# Tuning a nanobody against a secretion sorting domain

The target is a secretion system C-terminal sorting domain-containing protein from the Bacteroidota/Chlorobiota group.

Target sequence: MLTYFFAATSSVRESDGALPKEFRLEQNYPNPFNPTTTIAYTLPKRSKVSLKVFDVLGREVATLVNQVQEVGAYRAYFSAHGLTSGMYFYQLRADEFSQTRKMTLLK

Starting nanobody, numbered sequentially along the chain: QVQLVESGGGLVQAGGSLRLSCTASGRTFNTVAYAWFRQAPGKERDRVSAIDWKDGRTWYHDSVKGRFTISRDNAKNTVYLQMNSLKPEDTAVYYCAAANYVSLYGDSQYQYWGQGTQVTVSS

Predicted complex (target, then binder):
């Protein structure tokens, strides 16, 4: 995990007008996907975040996020480079929040 | 993981130009956000410019707008910072940073960092 640093960070967002009020993990889009998809989630507070992808045997095939993130809305990008068609799972852990969803790679 | 290597730094006279390069290697297929930071002696590291790899959106710190341009070359996995009209105040170590996500609010933490390249602008 990178430690930092938010040296230039001074304020919360002004562009959206509203910060997320809850943890949320969205269904990936597109789904099914080939070979790329986007996984959206929200954090209502600064959180230690882990976003990982697993295959049906529970083996980790990717770690997309593993660090502290500030309050906000995020979109993580996943490319299934080198993976076979089938079902995969993505899990968001953010402090006390944990949720897992499934996605389908259809090449 | 992802490794970032900067190059193109050096000594240049005020008013001159330099182009920095940041080449990404490793598991780069998920990496979508790139940024340039700089750190002058005794100061905090500040974000100078950023680019979203998927849609090409860019951001610039006010102190460099109109003088610096961030761009990308997907074939080479390389992000550039073209720095024109350089000033002594631009003297710093410049760092490339990257992440597997983008945020709506712009104050993103980055996951991967290069070692930095020195830029020195003489009067």
């Amino acid at each position: 995990m990178l430690t930092y640093f938010f040296a230039a960070t001074s304020s919360v967002r002004e562009s959206d007008g509203a910060l997320p009020k809850e943890f949320r993990l969205e269904q990936n889009y597109p789904n099914p996907f080939n070979p790329t998809t986007t996984i959206a989630y929200t954090l209502p507070k600064r959180s230690k975040v882990s976003l990982k992808v697993f295959d049906v045997l529970g083996r980790e095939v990717a770690t997309l996020v593993n660090q502290v993130q500030e309050v906000g809305a995020y979109r993580a990008y996943f490319s299934a480079h080198g993976l076979t068609s089938g079902m995969y799972f993505y899990q968001l852990r953010a402090d006390e929040f944990s949720q897992t969803r499934k996605m389908t790679l259809l090449k | 993981q992802v490794q970032l290597v900067e190059s193109g730094g050096g000594l240049v006279q005020a008013g001159g130009s330099l182009r920095l390069s940041c080449t990404a290697s490793g598991r780069t297929f998920n990496t979508v956000a790139y940024a340039w930071f700089r750190q002058a002696p005794g100061k905090e590291r500040d974000r100078v410019s950023a680019i979203d790899w998927k849609d090409g959106r860019t951001w610039y710190h006010d102190s460099v707008k109109g003088r610096f341009t961030i761009s990308r070359d997907n074939a080479k996995n390389t992000v550039y910072l073209q720095m024109n009209s350089l000033k002594p105040e631009d003297t710093a170590v410049y760092y490339c940073a990257a992440a597997n996500y983008v945020s709506l609010y712009g104050d993103s933490q980055y996951q991967y960092w290069g070692q930095g390249t020195q830029v020195t602008v003489s009067s």

Every structure and binding outcome here comes from computation, and nothing has been measured.

## 1. Positions 103 and 105

Binder S103 rests against target Y74, while binder Y105 touches target R13, L19 and G72 and hydrogen-bonds to the A18 backbone. Would you expect S to R at position 103, with Y to N at position 105, to destabilise the complex?

No, the complex is predicted to be stabilised, and this becomes the parent sequence. In a shifted pose, R103 keeps the Y74 contact and bonds to the backbone of target V71. N105 touches target G72 and bonds to the A73 backbone. Together these polar side chains may secure the target's exposed backbone.

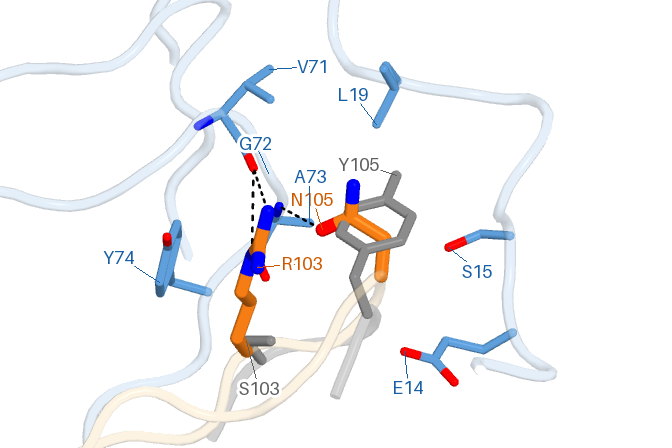
S to R at position 103 and Y to N at position 105 (old side chains gray, new orange) near target V71 to Y74 (blue). In every panel, a dashed line is a polar contact in that particular model; the text counts only contacts that most of the models share.

## 2. Positions 100 and 101

Binder N100 hydrogen-bonds to the backbones of target L64 and Y77. Binder Y101 bonds to target Q67 and touches Q69, Y74 and A76. What happens to binding with N to H at position 100 and Y to G at position 101?

Predicted binding falls sharply, with no reliable pose. Glycine probably empties the space the ring fills, though histidine may also fit poorly.

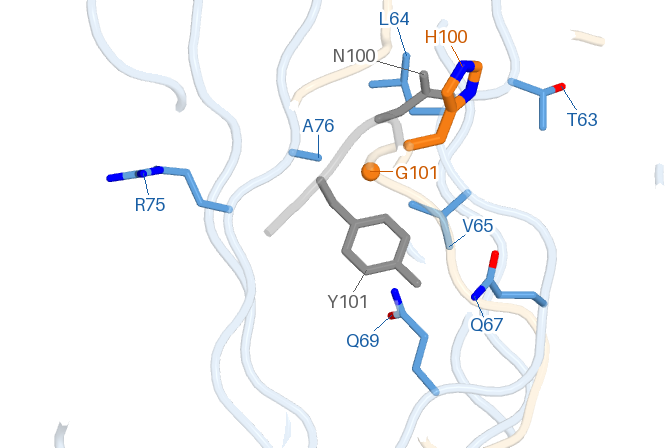
N to H at position 100 and Y to G at position 101, overlaid on the parent pose near target L64 and Q67.

## 3. Positions 101 and 104

Binder Y101 lies against target Y74 and A76, while binder L104 pairs backbones with target A73 and touches R75. Would Y to G at position 101 and L to F at position 104 be an upgrade?

No, they are a large predicted downgrade, leaving the binder's placement uncertain. A ring further along the loop apparently cannot replace the lost tyrosine.

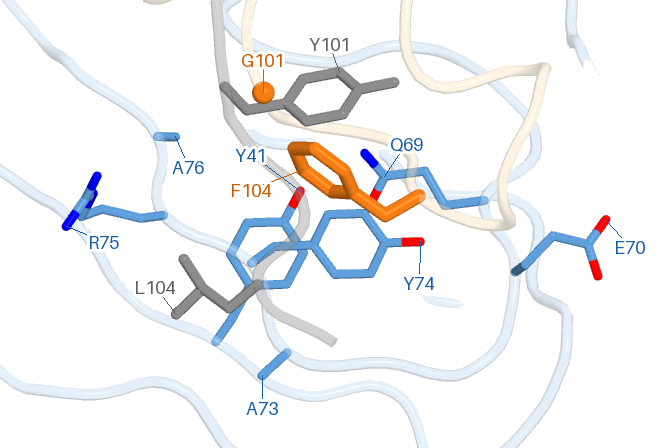
Y to G at position 101 and L to F at position 104, overlaid on the parent pose near target A73 to A76.

## 4. Positions 105 and 109

Binder N105 and Q109 hydrogen-bond to the backbones of target A73 and E70, respectively. Can you say whether N to D at position 105 and Q to D at position 109 raise binding?

They don't; they greatly lower predicted binding, and no dependable pose emerges. Aspartate lacks the amide's hydrogen-bond donor and may be repelled by target E70.

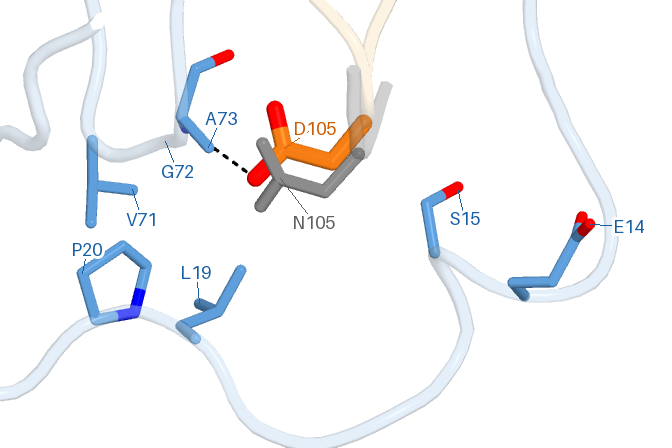
N to D at position 105, with target E14, G72 and A73.

## 5. Positions 55 and 104

Binder D55 has no lasting target contact, while binder L104 leans on target A73 and R75. Would you expect D to Q at position 55 and L to Y at position 104 to destabilise the complex?

Yes, it is predicted to be badly destabilised, with no convincing pose. Tyrosine, like phenylalanine, may be too bulky at 104, although neither is tested alone.

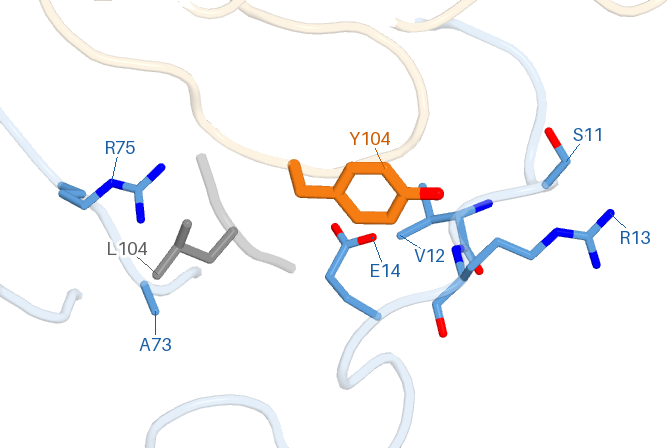
L to Y at position 104, overlaid on the parent pose near target A73 and R75.

## 6. Positions 32 and 109

Binder V32 touches target Y77, and binder Q109 bonds to the backbone of target E70. What happens to binding with V to I at position 32 and Q to E at position 109?

Computed binding drops steeply, and the pose is unresolved. Both mutations look mild, but glutamate again brings negative charge toward target E70, a plausible cause.

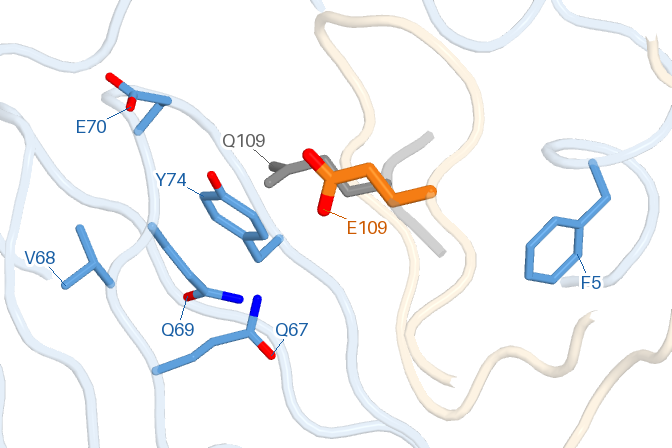
Q to E at position 109, with target Q67 to E70.

## 7. Positions 32 and 54

Binder V32 and K54 both lie against target Y77. Suppose someone swaps V to R at position 32 and K to I at position 54. Would that be an upgrade?

Yes, it is a predicted upgrade, and both mutations join the parent sequence. Both new residues still touch Y77, and R32 adds a hydrogen bond to target T38. The pose shifts, bringing binder Q109 against target Q69 and E70. Arginine's reach and isoleucine's nonpolar surface probably suit the patch around this ring, but their contributions cannot be separated.

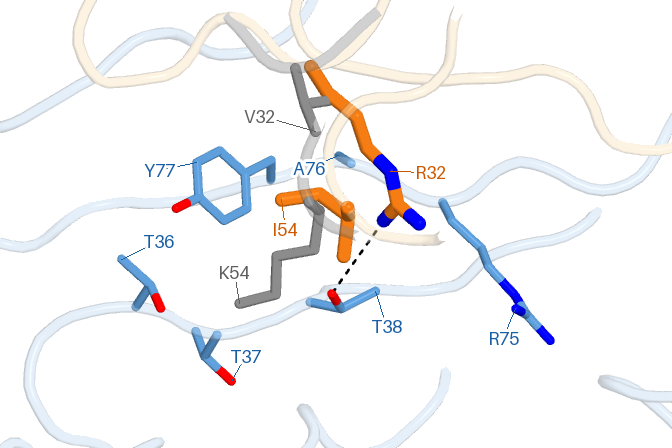
V to R at position 32 and K to I at position 54, with target T38 and Y77.

## 8. Positions 32 and 104

Binder R32 engages target T38 and Y77, and binder L104 touches target A73 and R75. Do R to G at position 32 and L to V at position 104 raise binding?

They don't; they lower modelled binding. G32 loses T38 and only grazes Y77. V104 keeps its backbone pairing but trades target R75 for Y4. As the pose moves, binder D52 gains a bond to target Y77, while binder Y101 and Q109 lose contacts. The shorter side chains may brace the binder less well.

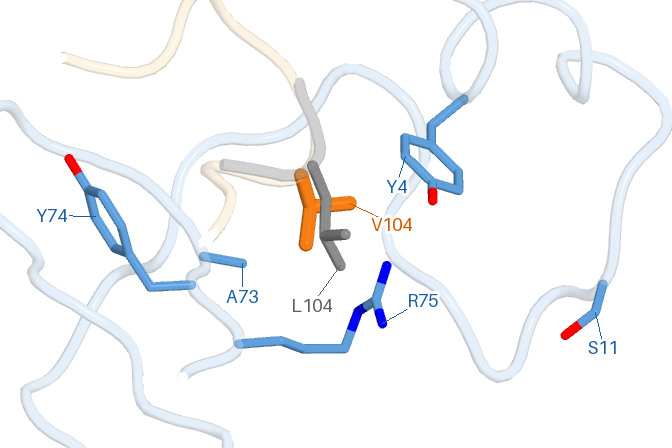
L to V at position 104, with target Y4, A73 and R75.

## 9. Positions 31 and 103

Binder T31 just brushes target Y77, while binder R103 engages target V71 and Y74. Would you expect T to S at position 31 and R to D at position 103 to destabilise the complex?

Yes, predicted stability falls a long way, leaving no trustworthy pose. The charge reversal near target E70 is the likelier culprit.

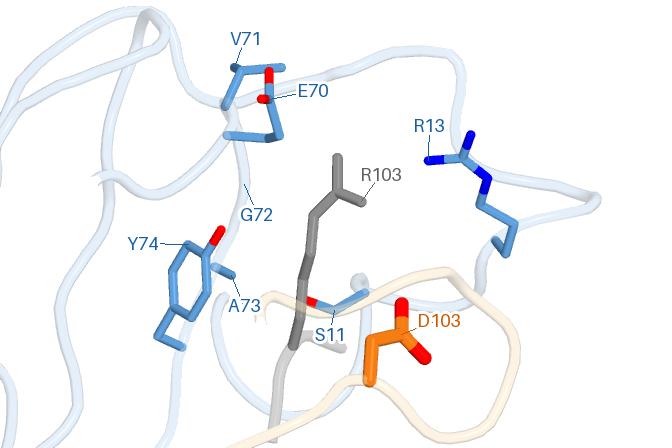
R to D at position 103, overlaid on the parent pose near target E70, V71 and Y74.

## 10. Positions 32 and 110

Binder R32 bonds to target T38 and rests on Y77, whereas binder Y110 has no consistent target partner. What happens to binding with R to W at position 32 and Y to Q at position 110?

It is predicted to go far down. W32 still touches Y77 but loses T38, and Q110 stays unengaged. The pose changes, separating binder Y101 from target V65 and costing binder Q109 contacts with target Q67 and Q69. Aromatic contact seems a poor substitute for arginine's polar tip.

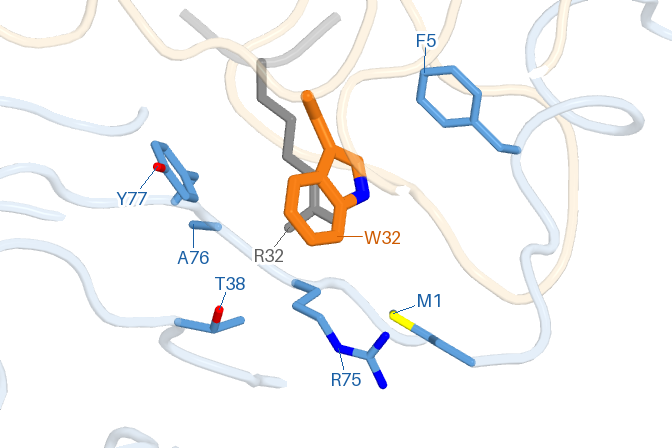
R to W at position 32, with target T38 and Y77.

## 11. Positions 103 and 104

Binder R103 contacts target V71 and Y74, and binder L104 contacts target A73 and R75. Would R to Q at position 103 and L to M at position 104 be an upgrade?

No, the prediction is a downgrade. Both new residues keep those contacts, so local interactions do not explain it. Further along, binder Q109 loses its bond to the target V68 backbone and its close fit against Q69 and E70, which may contribute.

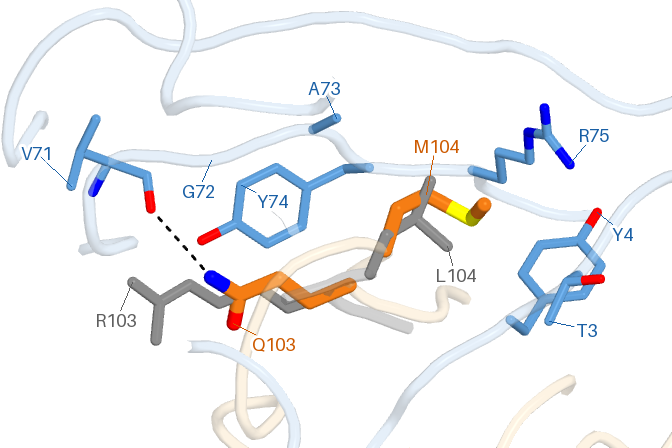
R to Q at position 103 and L to M at position 104, with target V71 to R75.

## 12. Positions 32 and 101

Binder R32 holds target T38 and Y77. Binder Y101 nestles among target V65, Q67, Y74 and A76, hydrogen-bonding to Q67. Can you say whether R to L at position 32 and Y to W at position 101 raise binding?

They don't; expected binding is much lower. W101 keeps the same neighbours without the hydrogen bond, and L32 disengages. Binder W53 meets target Y77, but binder F29 and N30 lose contacts with target H81, L64 and S79. Removing the polar anchors may let CDR1, the first binding loop, slip.

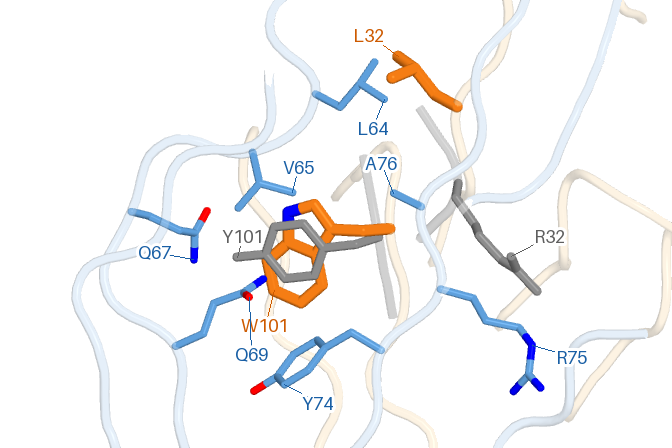
R to L at position 32 and Y to W at position 101, with target V65, Q67 and Y74.

## 13. Positions 32 and 101

Binder R32 and Y101 hydrogen-bond to target T38 and Q67, respectively. Would you expect R to Y at position 32 and Y to Q at position 101 to destabilise the complex?

Yes, the modelled complex is strongly destabilised. Q101 retains only target V65 and A76, and Y32 finds no stable partner. Binder T31 and W53 move against target Y77, while binder F29 and N30 again lose contacts. Glutamine is polar but presumably lacks the broad surface this site favors.

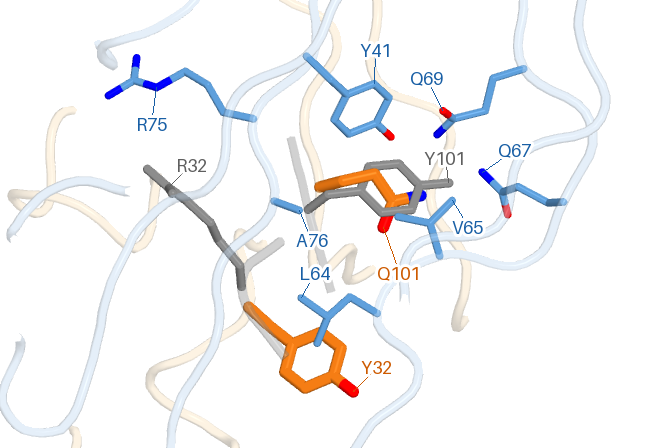
R to Y at position 32 and Y to Q at position 101, with target V65, Q67 and A76.

## 14. Positions 27 and 32

Binder R27 skims target V61, and binder R32 engages target T38 and Y77. What happens to binding with R to V at position 27 and R to W at position 32?

Predicted binding plunges. Neither new residue keeps hold of the target. In the altered pose, binder W53 and Q111 gain contacts while binder N30 and Y101 lose some. Tryptophan at 32 fares badly with different accompanying mutations, which suggests it is itself a poor fit.

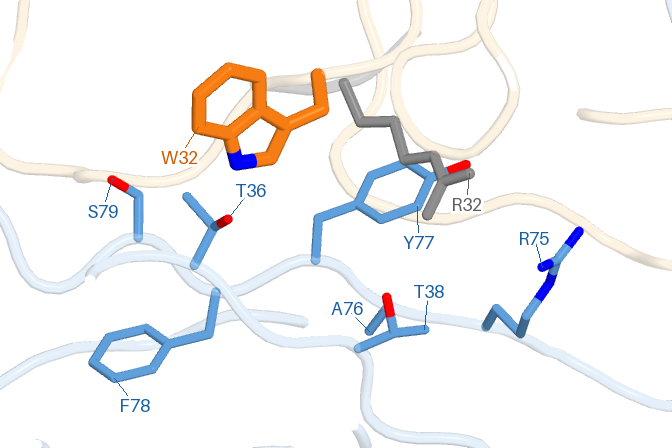
R to W at position 32, with target T38, Y77 and S79.

## 15. Positions 54 and 103

Binder I54 touches target Y77, and binder R103 contacts target V71 and Y74. Suppose someone swaps I to E at position 54 and R to P at position 103. Is that an upgrade?

No, it is a severe computed downgrade, without a settled pose. Proline may distort the stretch whose backbone pairs with the target, and glutamate may sit poorly against an aromatic ring.

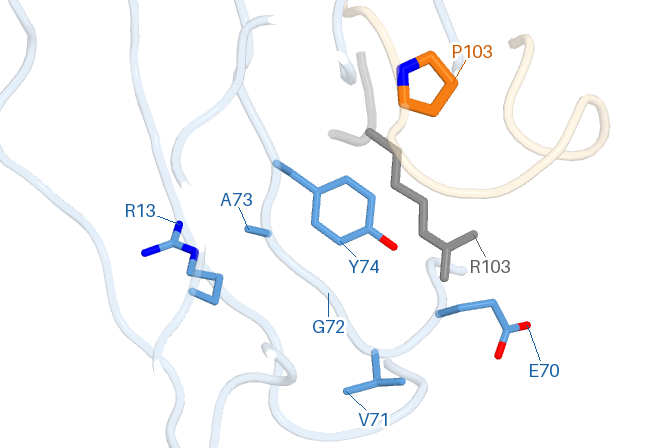
R to P at position 103, with target V71 to Y74.

## 16. Positions 105 and 110

In the current parent sequence, neither N105 nor Y110 touches the target consistently. Do N to Q at position 105 and Y to K at position 110 raise binding?

They don't; predicted binding is far lower, and the binder cannot be placed reliably. The contacts offer no explanation. Perhaps these residues support the shape of their own loop, CDR3.

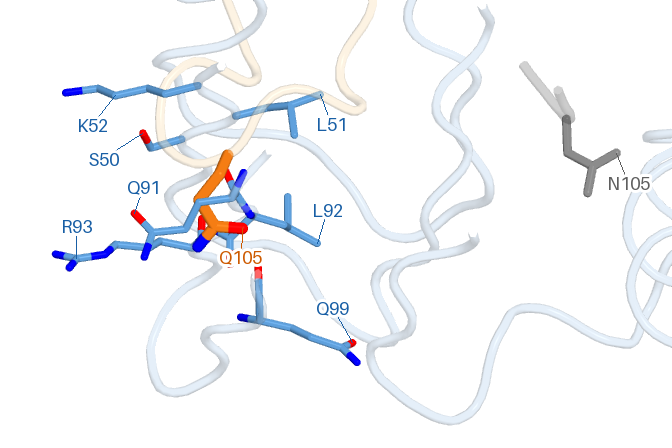
N to Q at position 105, overlaid on the parent pose, with target K52 and R93.

## 17. Positions 103 and 105

Binder R103 bonds to the target V71 backbone and touches Y74, while binder N105 has no regular partner. Would you expect R to S at position 103 and N to T at position 105 to destabilise the complex?

Yes, it is predicted to be less stable. S103 keeps Y74 but loses V71, and T105 touches and bonds to target A73. The pose shifts, and binder Q109 loses contacts with target Q67, V68 and Q69. Those losses seem to outweigh the gains.

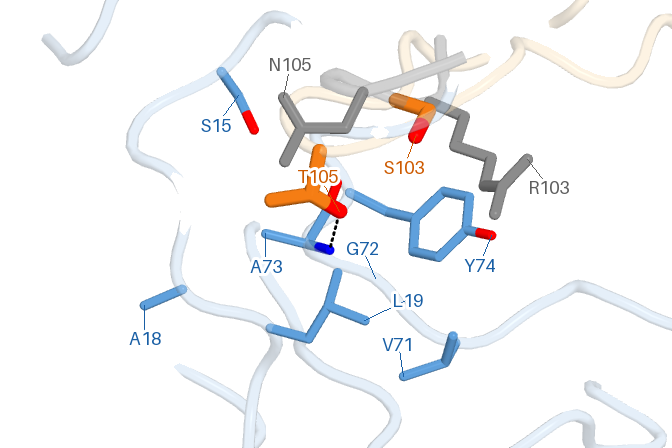
R to S at position 103 and N to T at position 105, with target V71 to Y74.

## What the target favors

The best design comes from step 7 and is predicted to bind far better than the start. It carries S to R at position 103 and Y to N at position 105 from step 1, plus V to R at position 32 and K to I at position 54.

Final sequence: QVQLVESGGGLVQAGGSLRLSCTASGRTFNTRAYAWFRQAPGKERDRVSAIDWIDGRTWYHDSVKGRFTISRDNAKNTVYLQMNSLKPEDTAVYYCAAANYVRLNGDSQYQYWGQGTQVTVSS

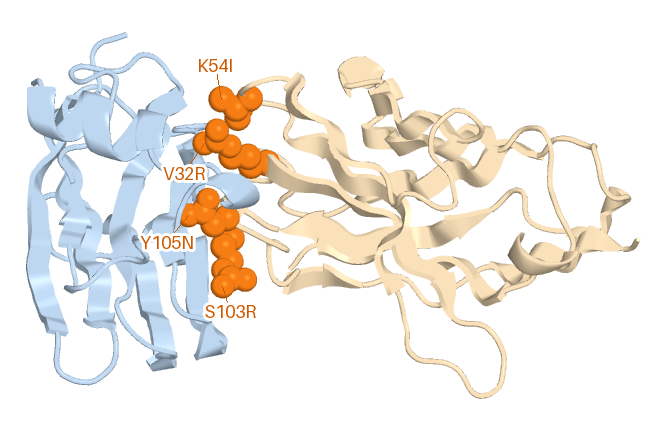
The final complex, with the target pale blue, the binder pale orange and the mutated side chains as orange spheres.

The predictions favor a CDR3 that lies along a target strand, with binder N100, V102 and L104 pairing backbones with target Y77, R75 and A73. Along that loop, they prefer tyrosine at 101 for both its ring and its bond to target Q67, arginine at 103 beside target V71 and Y74, leucine at 104, and neutral glutamine at 109 against target Q67 to E70.

Around target Y77, they favor a long hydrogen-bond donor at binder position 32, where arginine reaches target T38, together with nonpolar isoleucine at 54. Binder F29 and N30 extend the interface to target L64, F78, S79 and H81.

Because every step pairs its mutations, these preferences are inferences. With that caution, the predictions argue against acids at binder positions 54, 103, 105 and 109, aromatic rings at 32 or 104, proline at 103, and replacing Y101. Even binder Y110, which has no regular target contact, looks worth keeping.